# Variants of a minibinder against L-rhamnose mutarotase

The target was L-rhamnose mutarotase from Sphingomonadaceae.

Target sequence: MREVFMLDLADEALAAAYEDWHRPGRVPAGVLADIVGSGITVMEIYRAGDRLVMITETSGEVPAGDRVASEASAEWEKRMDAFQKPLPGAPPGVKWLRAQPIFDLADHINTKEMP

Starting binder sequence: SVRSLAERALGRFRLLLRVLDLKSEEGREAFRGLIKGEAALFRRALRRMGLSPAEVRRRMRELGEAVLELIEENRDAFADADAMAEYARREFSQ

Structure prediction before any mutation:
Amino acid sequence: MREVFMLDLADEALAAAYEDWHRPGRVPAGVLADIVGSGITVMEIYRAGDRLVMITETSGEVPAGDRVASEASAEWEKRMDAFQKPLPGAPPGVKWLRAQPIFDLADHINTKEMP
Amino acid sequence: SVRSLAERALGRFRLLLRVLDLKSEEGREAFRGLIKGEAALFRRALRRMGLSPAEVRRRMRELGEAVLELIEENRDAFADADAMAEYARREFSQ
Repeated sequence: MREVFMLDLADEALAAAYEDWHRPGRVPAGVLADIVGSGITVMEIYRAGDRLVMITETSGEVPAGDRVASEASAEWEKRMDAFQKPLPGAPPGVKWLRAQPIFDLADHINTKEMP
Repeated sequence: SVRSLAERALGRFRLLLRVLDLKSEEGREAFRGLIKGEAALFRRALRRMGLSPAEVRRRMRELGEAVLELIEENRDAFADADAMAEYARREFSQ
């Protein structure tokens, strides 16, 4: 299943440092292991100005509630707090706000076009 | 199904092998963490499916052997593949 999430940088001036923390070799191994261990097979983050967009894909029905995040991930999230600003309207305690899907061309394909 | 759970667990191991630096202690520690977590989750799932203790042990050994094969196939990626294999063997024997 693919999901899209939104978040802001607290200030666009932080973009270079934020991006630097996400370069290959800069993300702690424990964070990467927690991402993979949660069933995430794709994670991409994009920036436009101070707006961040994260796209994830997950595989399988592994119960997400059975896995405990590492201390590395807790430490990482504290570090990320210095960069990140929750969107207006995000519920309390939510950083990455899930975007609502509103259009998919695939939903408009008729059976007439099917082989 | 038991096969589907095992195949997804192996998929996570394969992905982690590609993203970690297993020559580093940090990378090896993270990989050991996945081994421990996957073994615990798989064992719990098998028990929830109502498998007997003997069948749980058998299925755990089967997944463990598949993980050992992955480690061996990727021996050159590890600083000490034998140590990692011994760790995996222990965790899946519980």

All structures and binding outcomes here were predicted by computer, and none was measured.

## Trial 1: L15W

With the starting design as the template, L15W was strongly disfavored by the calculation. L15, on the binder's first helix, had rested against target V36 and T41, whereas the tryptophan variant could not be placed reliably on the target. The indole ring was probably too large for a site that accommodated leucine.

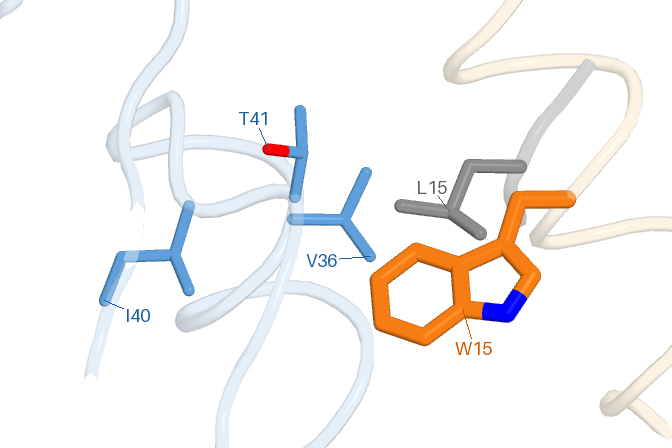
L15W beside target V36, I40 and T41, with the old side chain in gray, the new one in orange and target residues in blue. Throughout, dashed lines are the polar contacts of just the one model drawn; the text follows the consensus of the predictions, so the two can differ.

## Trial 2: R48L

R48L, on the binder's second helix, was predicted to destabilize the complex. R48 had made no persistent contact with the target, yet the leucine variant had no well-defined binding mode. The contacts did not explain this result.

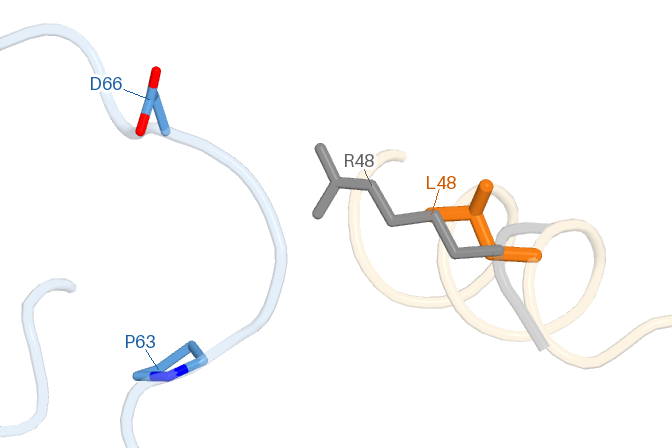
R48L, shown with target P63 and D66.

## Trial 3: E26D

The calculation was essentially indifferent to E26D, and the template was kept. On the second helix, binder E26 had lain against target A29 and hydrogen-bonded to its backbone. Aspartate, with the same charge but one methylene fewer, only grazed A29. That hydrogen bond therefore appeared dispensable, at least while the side chain stayed polar.

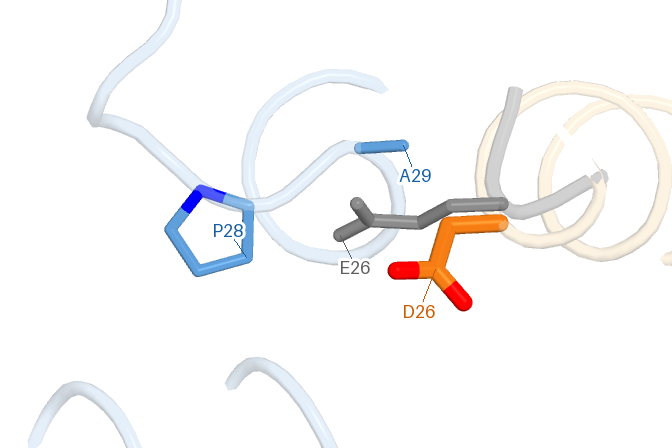
E26D next to target P28 and A29.

## Trial 4: L16R

A large destabilization was predicted for L16R. Binder L16, on the first helix, had sat against A33 and V36 of a target helix, and with arginine there the model found no dependable arrangement of the two chains. These nonpolar residues offered little to compensate for burying a charge, and the extra length may also have been hard to fit.

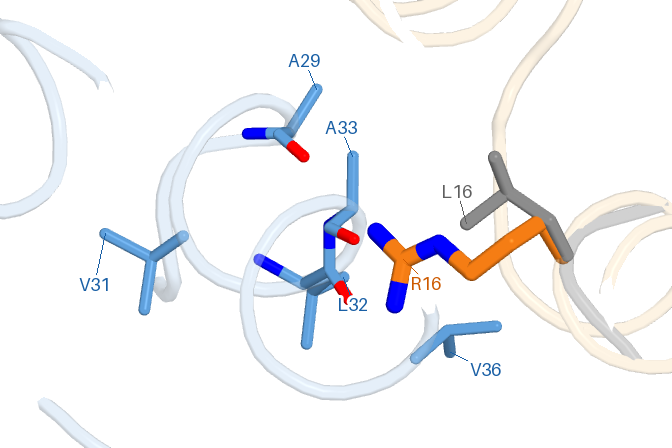
L16R superimposed on the template's pose, with target A29, V31, L32, A33 and V36.

## Trial 5: L16Y

At the same position, L16Y was heavily disfavored by the calculation. The leucine's contacts with target A33 and V36 gave way to an uncertain placement of the whole binder. Since tyrosine is uncharged, charge alone could not account for both results at this position. The site more likely called for a compact aliphatic side chain.

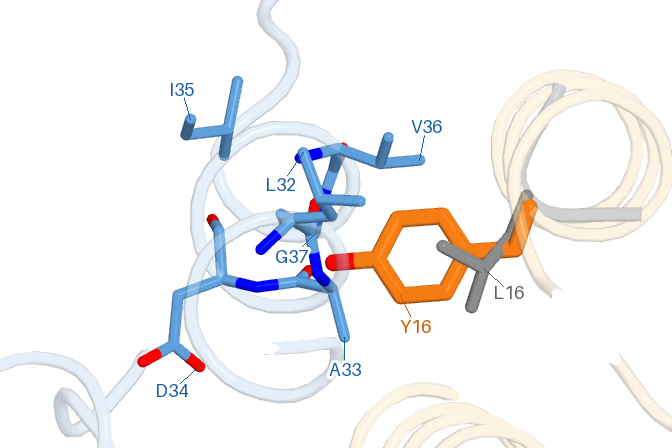
L16Y overlaid on the template's pose, alongside target residues L32 through G37.

## Trial 6: A30Q

A30Q was predicted to destabilize the complex severely. The methyl group of binder A30, on the second helix, had fitted against target A29, and the glutamine variant yielded no trustworthy docked structure. The chains presumably approached too closely here to admit a longer, polar side chain.

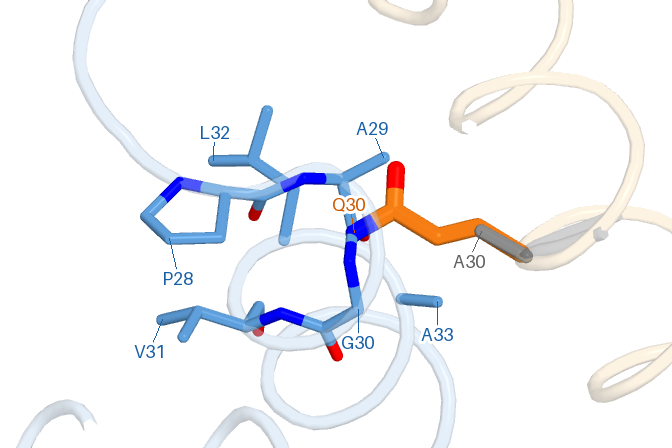
A30Q laid over the template's pose, with target residues P28 through A33.

## Trial 7: G37N

The calculation strongly favored G37N, on the binder's second helix, and this variant became the template. The glycine had only brushed target R67, while the asparagine lightly touched both R67 and V68 in that target loop. An amide can pair with the exposed backbone of a loop, which may have helped, although such faint contacts did not by themselves explain so large a gain.

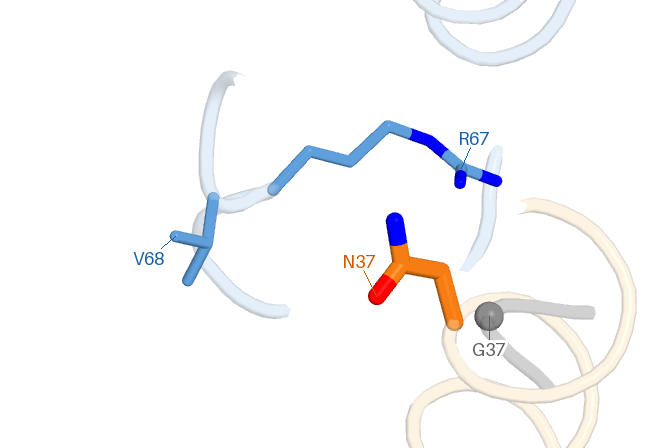
Binder mutation G37N beside target R67 and V68.

## Trial 8: E26L

E26L was sharply disfavored by the calculation relative to the new template. Binder E26 had contacted target A29 and hydrogen-bonded to its backbone, but with leucine the binder's position became uncertain. Because aspartate had given up that bond at no evident cost, the likelier problem was a nonpolar group beside backbone that needed water or a polar partner.

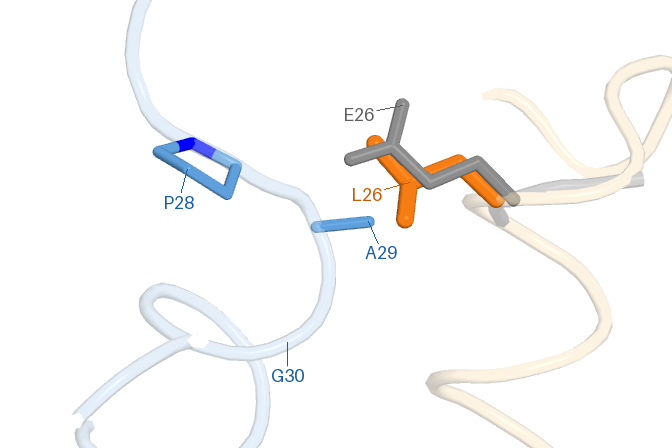
E26L superimposed on the template's pose, near target P28, A29 and G30.

## Trial 9: S4R

Predicted stability was about the same with S4R, which was not carried forward. Neither serine nor arginine at this position, near the start of the binder's first helix, engaged the target consistently. The added length and charge were probably accommodated in solvent.

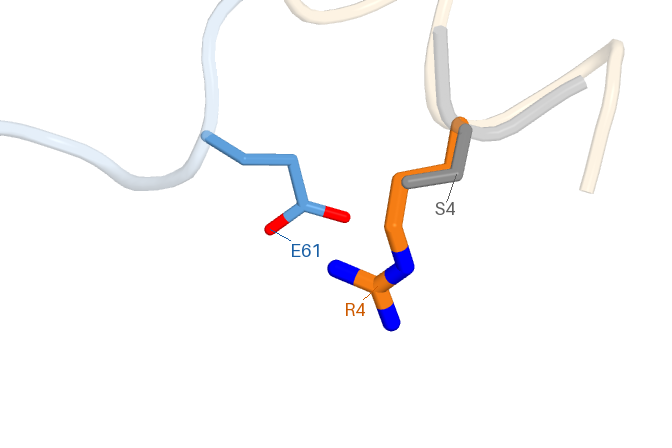
S4R, shown with target E61.

## Trial 10: G27A

G27A was predicted to stabilize the complex and joined G37N in the template. Both glycine and alanine at this position on the binder's second helix made only glancing contact with target A29, so the contacts offered no clear cause. Alanine has a higher helix propensity than glycine and may have steadied the helix while adding very little bulk.

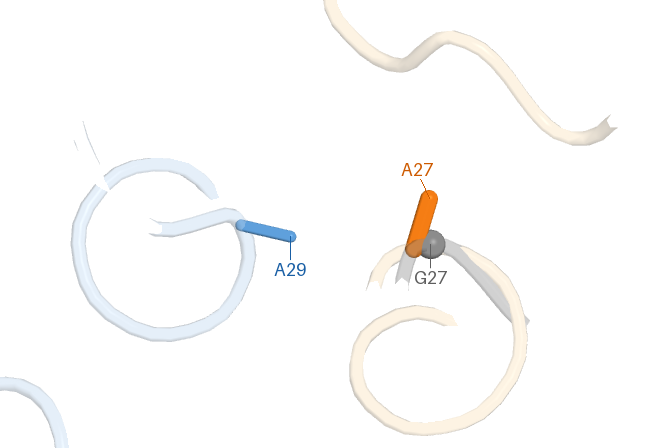
G27A next to target A29.

## Trial 11: R8G

On the binder's first helix, R8G was favored by the calculation and was added to the template. The arginine had by now only skimmed target S59 and E61, and the glycine made similarly light contact with G60 and E61.

The larger changes lay elsewhere. Binder S4 and L5 settled against target E61, and binder R12 gained a hydrogen bond to its backbone, while the salt bridge between binder R44 and target D66 disappeared. Removing the long side chain may have let the first helix and the target loop draw together, outweighing both the lost ion pair and the usual cost of glycine in a helix.

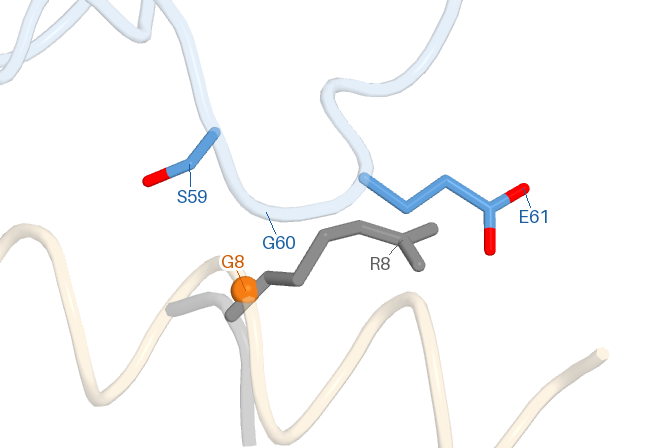
R8G alongside target S59, G60 and E61.

## Trial 12: E38H

The complex was predicted to be destabilized by E38H. Binder E38, on the second helix, had formed a salt bridge with target R67 in the starting design, but in this template it only grazed target G37 and R67. Histidine made firmer contact with target G37. That apparently did not make up for removing a negative charge near the arginine.

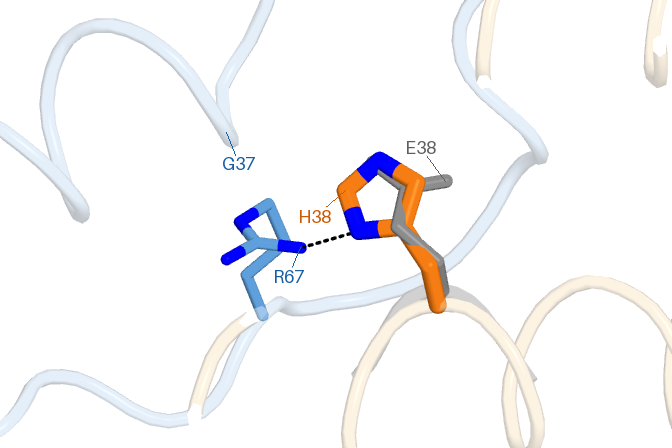
E38H with target G37 and R67.

## Trial 13: A27L

The calculation disfavored A27L by a wide margin. Binder A27 had lightly touched target A29, whereas leucine made no lasting contact with the target. On the other helix, binder R12 lost its contact with target V62, and binder L16 parted from target V36. The bulkier residue probably shifted the binder's helices or their seating, suggesting that position 27 had room for a methyl group but not for leucine.

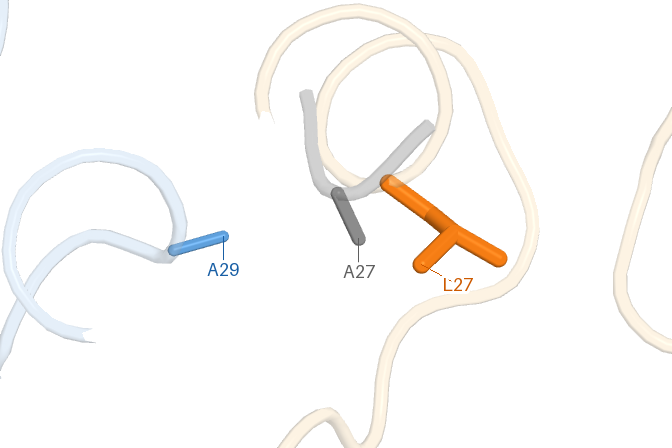
A27L beside target A29.

## Trial 14: E26Q

E26Q was neither favored nor disfavored by the calculation, so the template retained glutamate. Like aspartate earlier, glutamine merely brushed target A29 and lacked the hydrogen bond to its backbone. Taken together, the substitutions at binder position 26 suggested that polarity mattered more than either the negative charge or that particular bond.

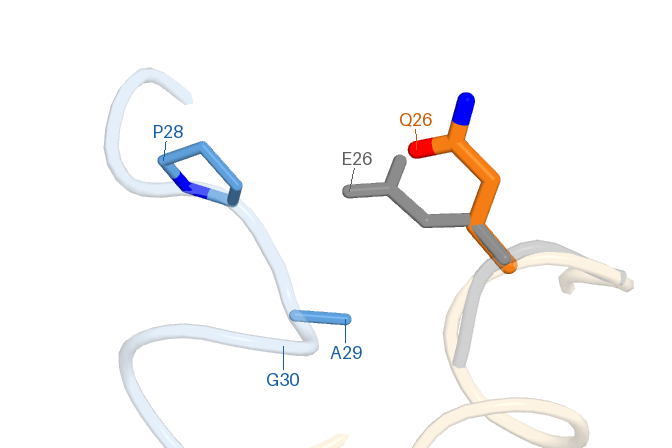
E26Q near target P28, A29 and G30.

## Trial 15: R12T

R12T was predicted to destabilize the complex greatly. From the first helix, binder R12 had stretched across target V36, G37 and V62 and hydrogen-bonded to the backbone of target E61. Threonine kept only the V36 contact. It was probably too short to bridge the target's helix and loop, and its branched side chain is also less suited to a helix.

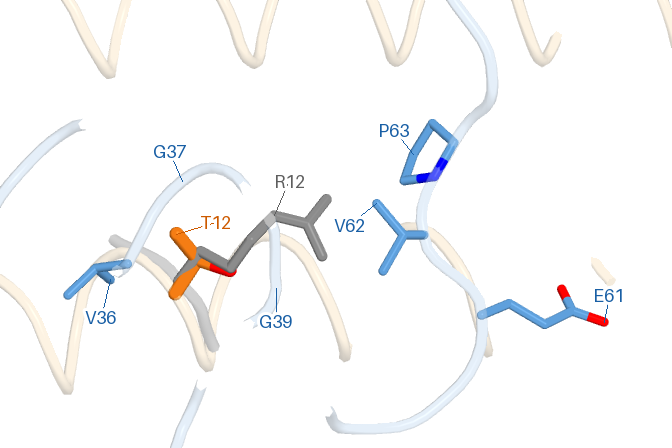
R12T among target V36, G37, G39, E61, V62 and P63.

## Trial 16: R12H

The mutation R12H was disfavored by the calculation, leaving the template unchanged. Histidine lay against target G37 and G39 but lacked the arginine's contacts with target V36 and V62 and its hydrogen bond to E61. Binder S4 and L5 also came away from target E61, and binder L15 from target T41. The penalty was smaller than with threonine, but neither replacement seemed able to reach far enough to hold the loop.

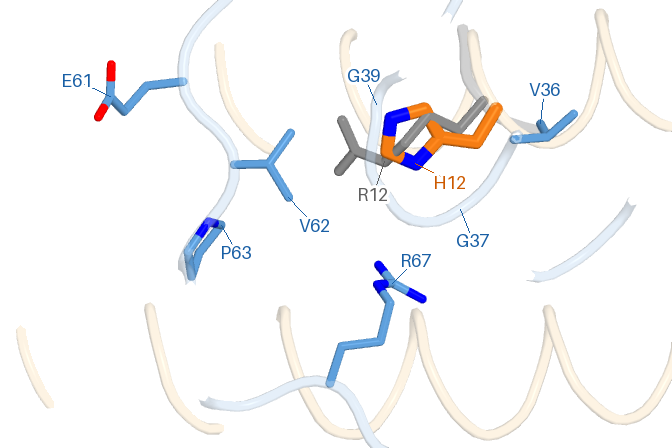
R12H with target V36, G37, G39, E61, V62, P63 and R67.

## The final design

The best design of the series carried R8G, G27A and G37N. It was strongly favored over the start by the calculation, and its interface was predicted with confidence. In this model, binder N37 hydrogen-bonded to the backbone of target V68, offering a plausible reason for the benefit of G37N.

Final binder sequence: SVRSLAEGALGRFRLLLRVLDLKSEEAREAFRGLIKNEAALFRRALRRMGLSPAEVRRRMRELGEAVLELIEENRDAFADADAMAEYARREFSQ

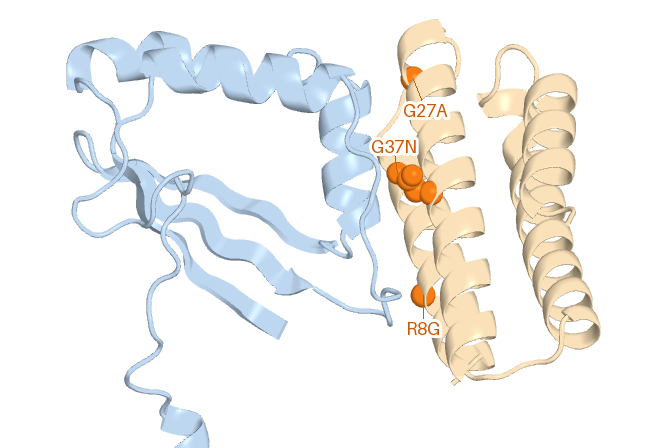
The final complex, with the target in pale blue, the binder in pale orange and side chains that differ from the start as orange spheres.

## What this target wants from a binder

The predictions favored moderately sized aliphatic side chains along the target's nonpolar surface, with binder L15 against target V36 and T41 and binder L16 against target A33 and V36. Binder V19 and L20 extended this patch to target L32, and binder L41 met target P63, G65 and R67, although those positions were never varied. Near target A29, the calculation preferred alanine at binder positions 27 and 30 and a polar residue at 26, where glutamate, aspartate and glutamine fared alike.

Along the target loop, it favored side chains able to hydrogen-bond to the backbone: a long arginine at binder position 12 for target E61 and an asparagine at binder position 37 for target V68. Glycine was preferred to arginine at binder position 8, probably because it let binder S4 and L5 approach the loop, and glutamate was preferred to histidine at 38, near target R67.

The binder changes to avoid, by these predictions, were large aromatics at 15 or 16, arginine at 16, bulky residues at 27 or 30, leucine at 26 and shorter side chains at 12. Leucine at 48 was disfavored too, even though the arginine it replaced had no consistent contact with the target.